# Editing a nanobody against an Ixodes BEN domain-containing protein

The target is a BEN domain-containing protein from Ixodes, possibly just one domain of it.

Target sequence: MTHLLKLPSDQRFTKDLMRCIWSIEDLQQRSVTGQASRRLAKLGAVAKQALTPRKVAAVKNALSYYIQHHPNPQAANLQEDHAVRVRQMNNIMTNFLSDLGRPARRRSAE

Starting nanobody, numbered sequentially along the chain: EVQLVESGGGLVQAGDSLRLSCTASGRTSDIFIVAWFRQAPGKEREFVSVIIRGAGYTDYADSVRGRFSISADSAKNTVYLQMNSLKPEDTAVYYCAVRGPGQILSYKRAESYDHWGQGTQVTVSS

Predicted structure:
Amino acid sequence: MTHLLKLPSDQRFTKDLMRCIWSIEDLQQRSVTGQASRRLAKLGAVAKQALTPRKVAAVKNALSYYIQHHPNPQAANLQEDHAVRVRQMNNIMTNFLSDLGRPARRRSAE
Amino acid sequence: EVQLVESGGGLVQAGDSLRLSCTASGRTSDIFIVAWFRQAPGKEREFVSVIIRGAGYTDYADSVRGRFSISADSAKNTVYLQMNSLKPEDTAVYYCAVRGPGQILSYKRAESYDHWGQGTQVTVSS
């Protein structure tokens, strides 16, 4: 039960909505901001195309709405809890896109 | 269980406007994604428009973009499709649909939706 306090429901909601809004093909070929790190650009990596900003804003608004209807019962300050959880959206999205773009041969079970 | 009722269809001339309504009843609190599809005789259902409630997000099929507008009235559990500059090729039965829990498919695919209205006929004569 304690690992669920790291808000796996926020993560699942965000990922499910992303799969709904974008095709899997788009998700595999894009990044949240479209910016390559300075290190990767120095190594010749090409920045991926950004996710459409209007769609990213929709995910943020939907997550905010979801959090308002699923408050953390342990939170002393609901506004702070909301802000912390919404701030995690970019990390959730980035990790999800990274997982989808991972080469299949890295794991034989994949 | 969710129940959807479409209304507002009819026979109009090319260039006219119509407004369709889709009213939901039952377990409506879980509805996040509402879409309009249409089906002409002998064709598969095709995506027309979608609204994601609470998100301020809408999308449209290319064939209707700029002519159709989707909106919601949350207090009435109703989604509207305003159809302007209607063309004979818009003739179809129009269905509203909602996305059930756990679907991972795109909102443009009919298979993503498991609750459908019975449809309302729109006929556009030239």

All structures and changes in binding described here are computed predictions, not measurements.

## Mutant 1

Problem: The starting nanobody is the baseline, the best design so far. What happens with D59F in CDR2 and L105F in CDR3?

Solution: The mutant is expected to be a weaker binder, so the baseline stands. Originally, binder Asp59 has no steady contact and Leu105 grazes target Cys20. With both phenylalanines, the nanobody cannot be placed reliably, and neither edit can be singled out.

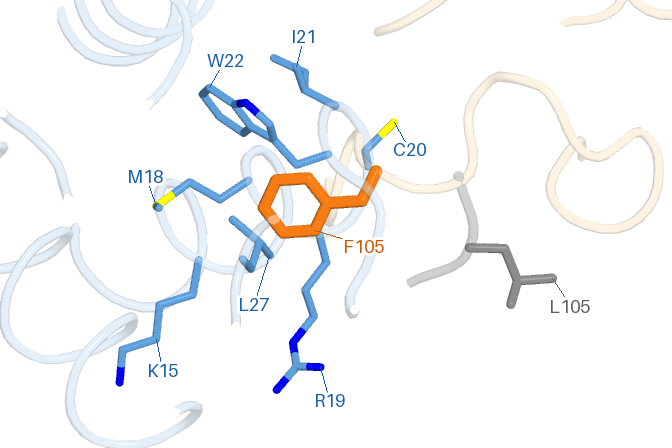
L105F, laid onto the baseline pose near target Arg19, Cys20 and Ile21, with the old side chain gray, the new one orange and target residues blue. Dashes in these pictures mark polar contacts in a single prediction; some don't hold up in repeat predictions, and the text doesn't count them.

## Mutant 2

Problem: How does P101L in CDR3 compare with the baseline?

Solution: It is expected to bind about as well and is not kept. Binder Pro101 has no lasting contact, whereas leucine reaches target His70. An added contact evidently need not improve a design.

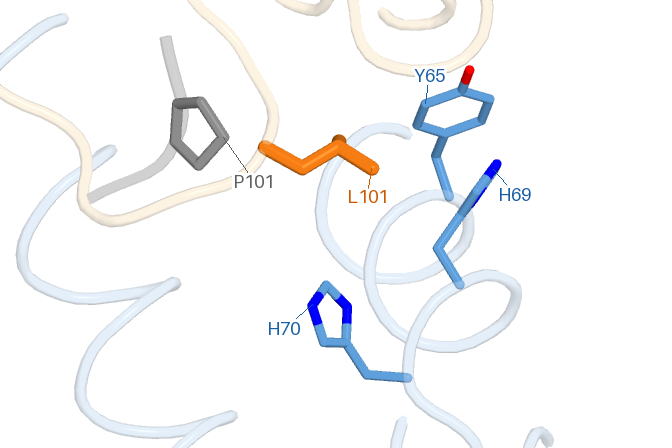
P101L near target Tyr65, His69 and His70, with the old binder laid onto the new pose.

## Mutant 3

Problem: What follows from replacing glycines with G54V in CDR2 and G102S in CDR3?

Solution: A stronger binder is expected, and both edits enter the baseline. Binder Gly54 only brushes target Asn61, while Val54 packs against target Tyr65. Position 102 makes no steady contact either way. The pose shifts, and binder Ala55 loses its packing with target Ala62. Covering an aromatic ring with a nonpolar side chain plausibly helps, but the edits are not tested separately.

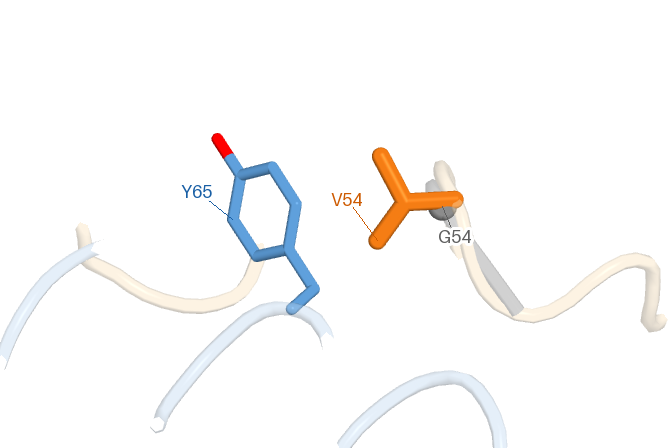
G54V beside target Tyr65.

## Mutant 4

Problem: What does shortening a CDR1 side chain with I31V do?

Solution: Predicted binding is essentially unchanged, and Ile31 stays. Neither side chain holds a contact with the target. Nearby, binder Phe32 gains packing with target Leu5, and binder Asp30 forms a salt bridge with target Lys6. Binder Arg27 also approaches that lysine, so repulsion between like charges may offset the gains.

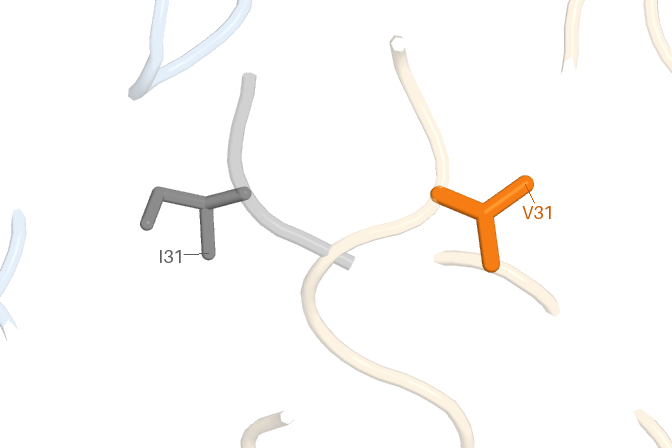
I31V, with the old binder laid onto the new pose and no target residue close enough to draw.

## Mutant 5

Problem: How does the nanobody fare with A55L in CDR2?

Solution: It is expected to be a much weaker binder, and the edit is dropped. Binder Ala55 rests on target Ala58 and makes a backbone hydrogen bond to target Asn61. Leucine leaves no trustworthy pose. The backbone probably lies too close to this target helix to accommodate a large side chain.

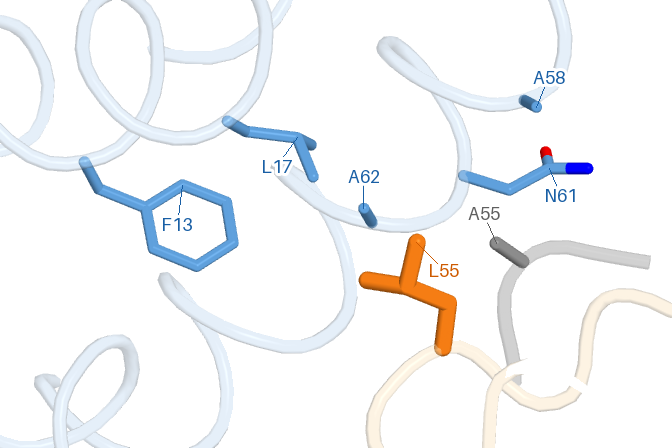
A55L near target Ala58, Asn61 and Ala62.

## Mutant 6

Problem: What is the effect of I52V and Y57I, both in CDR2?

Solution: Far weaker binding is expected, so neither is kept. In the baseline, binder Ile52 meets target Ile21, and binder Tyr57 lies against target Arg54, Lys55 and Ala58. The mutant's placement is uncertain. Shortening both side chains may leave gaps, though their separate effects are unknown.

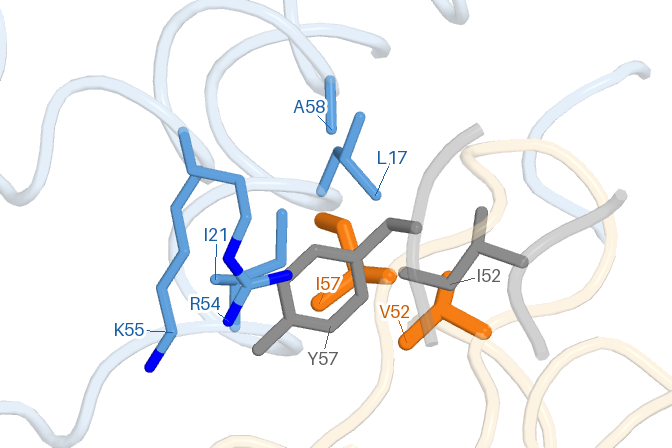
Y57I and I52V near target Ile21, Arg54, Lys55 and Ala58.

## Mutant 7

Problem: What if Y57I is paired with L105F?

Solution: This mutant is expected to be a far weaker binder and is set aside. It replaces binder Tyr57, on target Arg54, Lys55 and Ala58, and binder Leu105, which skims target Arg19 and Cys20. No dependable pose emerges. Each edit has already appeared in an unfavorable pair, so either could be responsible.

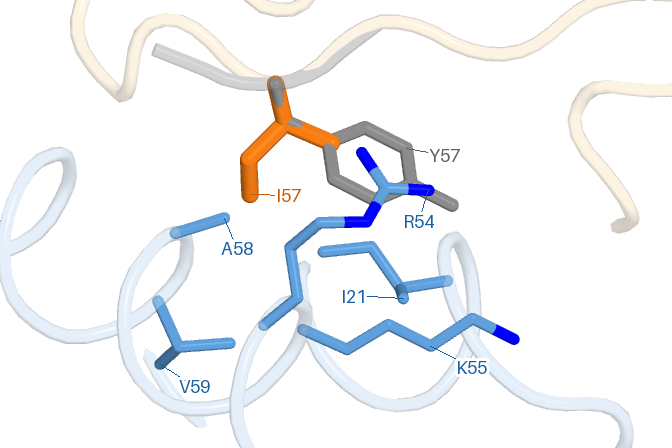
Y57I, laid onto the baseline pose near target Arg54, Lys55 and Ala58.

## Mutant 8

Problem: How do D30S in CDR1 and A55Y in CDR2 affect the design?

Solution: They are expected to make a much weaker binder, and the baseline holds. Binder Asp30 has no steady contact to lose, whereas Ala55 sits against target Ala58 and bonds to target Asn61 through its backbone. The mutant has no convincing placement. Given mutant 5, tyrosine's bulk is the likelier cause.

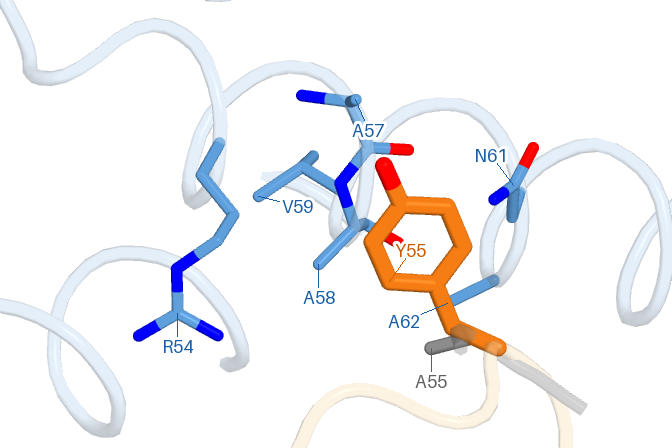
A55Y, laid onto the baseline pose near target Ala58, Asn61 and Ala62.

## Mutant 9

Problem: What comes of combining I31W in CDR1 with A55L?

Solution: Again a far weaker binder is expected, and both edits are discarded. Binder Ile31 makes no lasting contact, while Ala55 fits against target Ala58 and Asn61. The mutant cannot be positioned with confidence. A55L alone does the same, so little can be learned about the tryptophan.

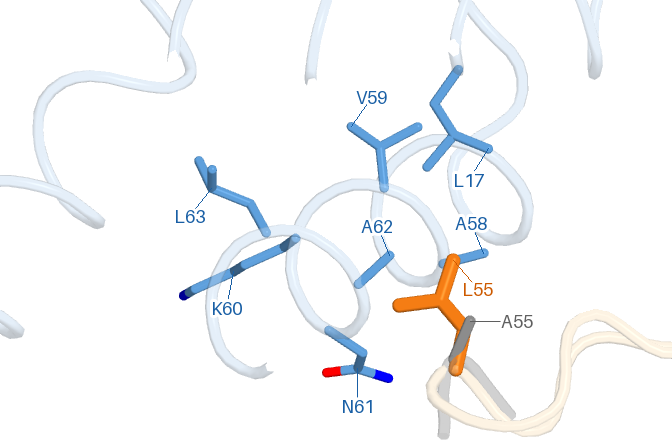
A55L, laid onto the baseline pose near target Ala58, Asn61 and Ala62.

## Mutant 10

Problem: Where do I33V in CDR1 and Y107W in CDR3 leave the nanobody?

Solution: It is expected to be a weaker binder, so neither edit stays. Binder Ile33 lightly touches target Leu17 and Cys20. Binder Tyr107 packs against target Cys20 and Ile21, with a hydrogen bond between its backbone and that of Cys20. The mutant's pose is unreliable. A larger ring might disturb that bond, but the valine could also matter.

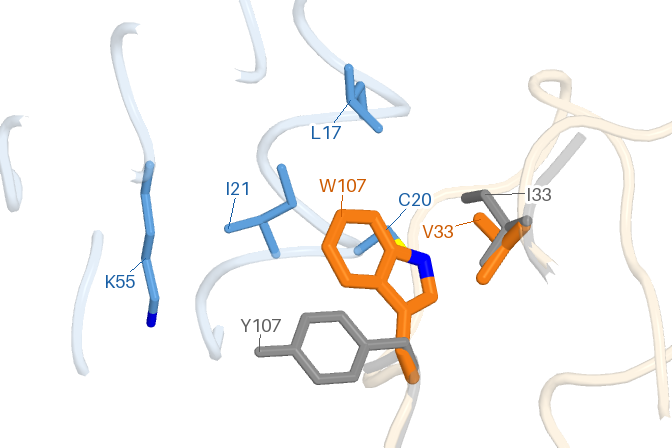
Y107W and I33V, laid onto the baseline pose near target Leu17, Cys20 and Ile21.

## Mutant 11

Problem: What does Y57L in CDR2 do on its own?

Solution: The mutant is expected to be a stronger binder and becomes the baseline. Binder Tyr57 lies against target Arg54, Lys55 and Ala58; in a shifted pose, Leu57 packs against target Ile21 and Ala58. Leucine seems to suit this nonpolar patch. The isoleucine mutants fare differently, perhaps because isoleucine branches nearer the backbone, although they carry other edits too.

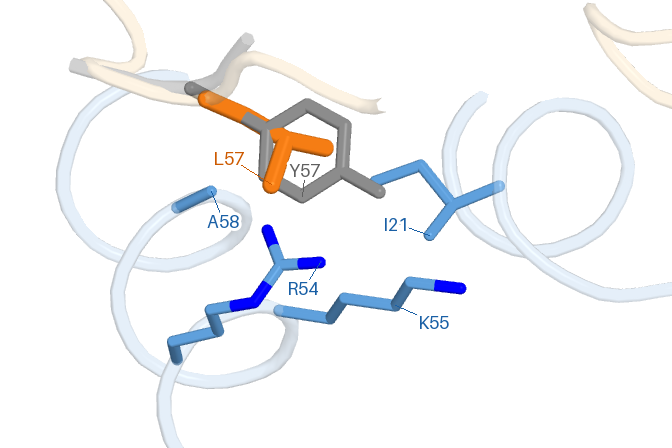
Y57L among target Ile21, Arg54, Lys55 and Ala58.

## Mutant 12

Problem: What is the result of S106P in CDR3?

Solution: A stronger binder is expected, and Pro106 is carried forward. Binder Ser106 makes only glancing contact with target Arg19 and Cys20, whereas proline packs against Ser23 in a target loop. Its ring also restricts the backbone, which may steady neighboring binder Tyr107.

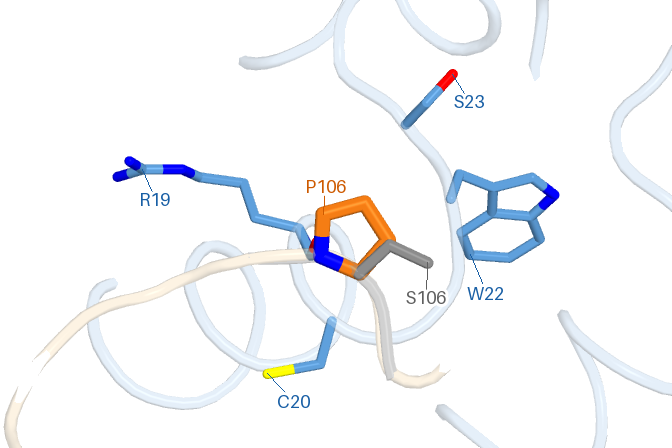
S106P near target Arg19, Cys20, Trp22 and Ser23.

## Mutant 13

Problem: How do L57I in CDR2 and L105Q in CDR3 compare with the baseline?

Solution: The pair is expected to give a much weaker binder and is rejected. In the current baseline, binder Leu57 nestles against target Ile21, Lys55 and Ala58, and binder Leu105 grazes target Arg19 and Cys20. No reliable pose remains. Isoleucine's shape is suspect again, but the polar glutamine may contribute.

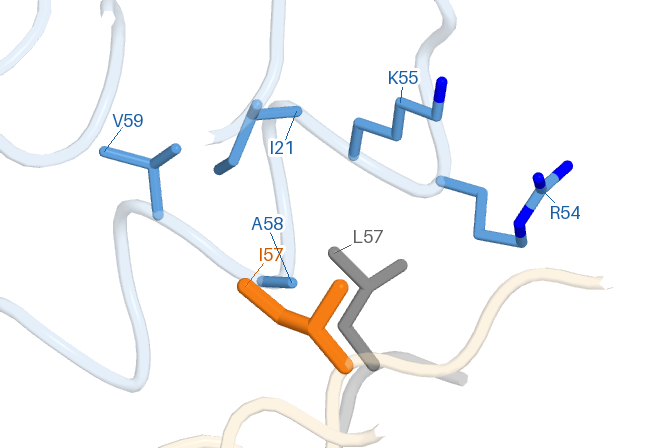
L57I near target Ile21, Lys55 and Ala58.

## Mutant 14

Problem: What happens when CDR3 receives P101L and I104P together?

Solution: The result is expected to be a stronger binder, and both edits join the baseline. Binder Pro101 by now contacts target Met1, Thr2 and His3; Leu101 instead packs against the hydrophobic target residues Phe13 and Leu17. Binder Pro104 retains isoleucine's contacts with target Asp16 and Arg19. Elsewhere, binder Phe32 loses target Leu4, and binder Ile52 loses target Ile21.

Hydrophobic burial and a stiffer loop may outweigh those losses. P101L alone makes no predicted difference in mutant 2, so the gain could reflect Pro104, the changed baseline or the combination.

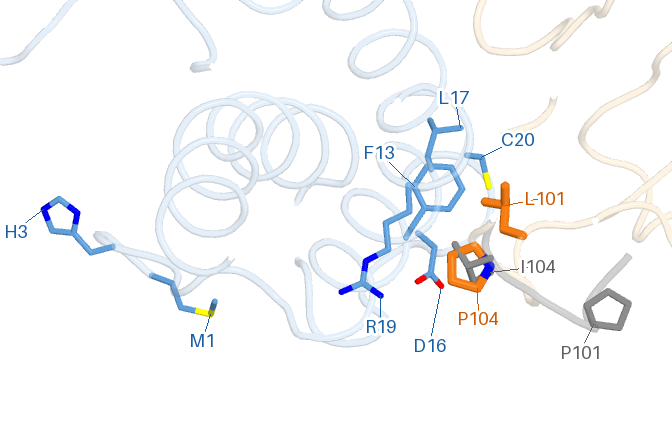
I104P and P101L near target Phe13, Asp16, Leu17 and Arg19.

## Mutant 15

Problem: How does the design respond to V54L in CDR2 and Y107V in CDR3?

Solution: It is expected to be a far weaker binder, and the baseline is retained. Binder Val54 rests on target Tyr65, while binder Tyr107 covers target Ile21 and bonds to the backbone of target Cys20. The mutant cannot be placed reliably. Losing the ring or crowding position 54 could each explain this.

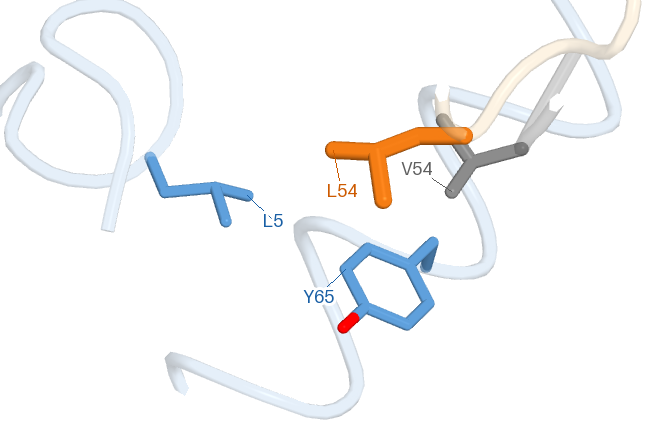
V54L near target Leu5 and Tyr65.

## Mutant 16

Problem: What does adding a negative charge to CDR2 with G56D do?

Solution: Binding is expected to stay about the same, and Gly56 remains. The glycine has no steady contact, and aspartate merely brushes target Asn61. Binder Arg65 also comes near the like-charged target Arg54. Neither change offers an obvious benefit.

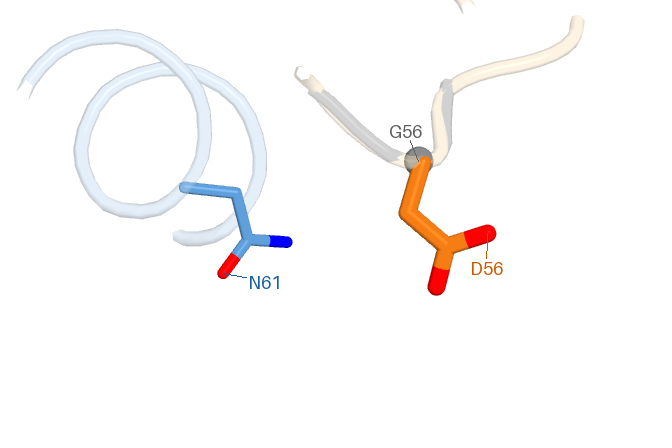
G56D beside target Asn61.

## Mutant 17

Problem: What follows from L105P in CDR3?

Solution: A much weaker binder is expected, so Leu105 stays. Leucine and proline both touch target Arg19 and Cys20 only lightly, but binder Pro104 loses its packing with Arg19. The contacts hardly explain so large a change. Leu105 may support the loop's shape, which would also fit the results of the phenylalanine and glutamine mutants.

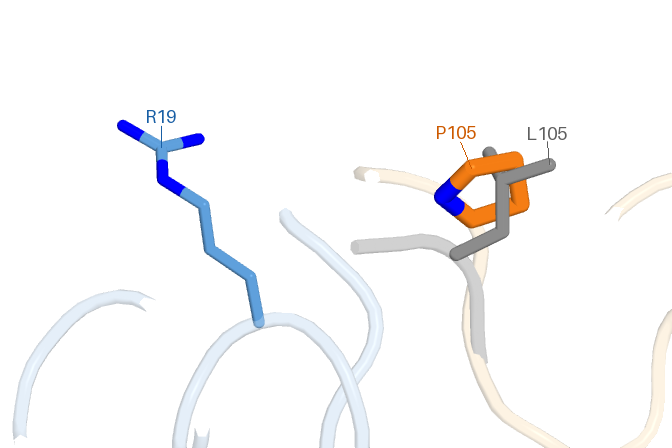
L105P beside target Arg19.

## Mutant 18

Problem: What is the effect of reversing a CDR3 charge with R109D?

Solution: The mutant is expected to bind much as the baseline does and is not adopted. Binder position 109 has no steady target contact with either residue, so its charge probably matters little here.

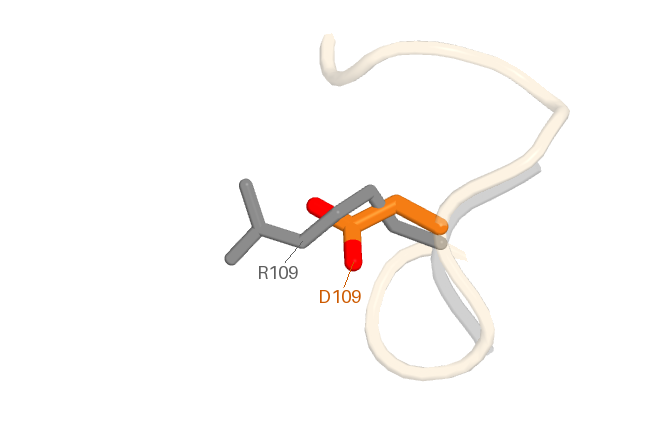
R109D, with no target residue close enough to draw.

## Mutant 19

Problem: How does the nanobody fare with L105F and Y107I, both in CDR3?

Solution: It is expected to be a far weaker binder, and neither edit is kept. Baseline Leu105 skims target Arg19 and Cys20, and Tyr107 provides packing on target Ile21 and the backbone bond to Cys20. The mutant has no dependable pose. Either edit might distort this stretch of the loop.

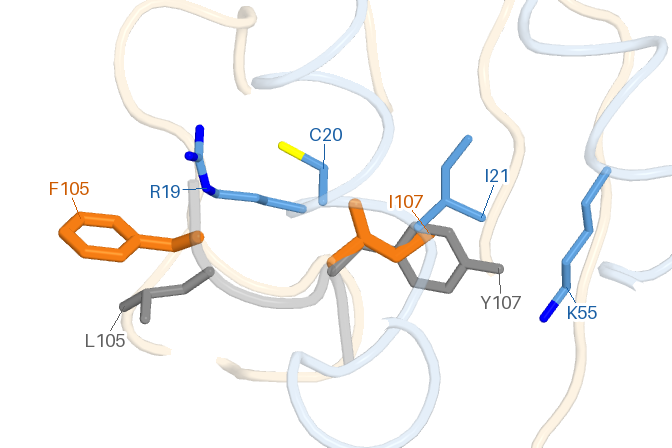
Y107I and L105F, laid onto the baseline pose near target Arg19, Cys20 and Ile21.

## The best design

Mutant 14 is the best overall, carrying G54V, Y57L, P101L, G102S, I104P and S106P. It is expected to be a far stronger binder than the starting nanobody, and its interface is predicted with confidence.

Final sequence: EVQLVESGGGLVQAGDSLRLSCTASGRTSDIFIVAWFRQAPGKEREFVSVIIRVAGLTDYADSVRGRFSISADSAKNTVYLQMNSLKPEDTAVYYCAVRGLSQPLPYKRAESYDHWGQGTQVTVSS

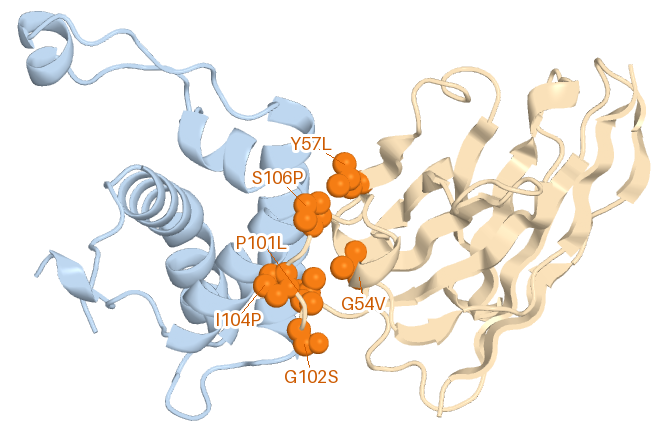
The final complex, with the target pale blue, the binder pale orange and side chains that differ from the start as orange spheres.

## What this target wants from a binder

Along the target's helical stretch from Arg54 to Tyr65, the predictions favor compact nonpolar side chains in CDR2: Val54 on target Tyr65, a small Ala55 on target Ala58, and Leu57 against target Ile21 and Ala58. Polar contacts complete this side, with backbone hydrogen bonds from binder Ala55 to target Asn61 and binder Thr58 to target Arg54, and a salt bridge between binder Asp59 and target Lys55.

Across target Phe13 to Ser23, they favor hydrophobic cover. Binder Phe32 and Leu101 meet target Phe13, Leu101 also reaches target Leu17, and binder Ile33 meets target Cys20. Binder Pro104 lies on target Asp16 and Arg19, and Pro106 on target Ser23. Binder Tyr107 covers target Ile21 while bonding to the backbone of Cys20.

The predictions argue most clearly against bulk at binder position 55 and proline at 105. Isoleucine at 57, other replacements for Leu105 and replacements for Tyr107 also look unfavorable, though these appear only in paired edits. The individual edits at the peripheral binder positions 31, 56 and 109 bring no predicted gain.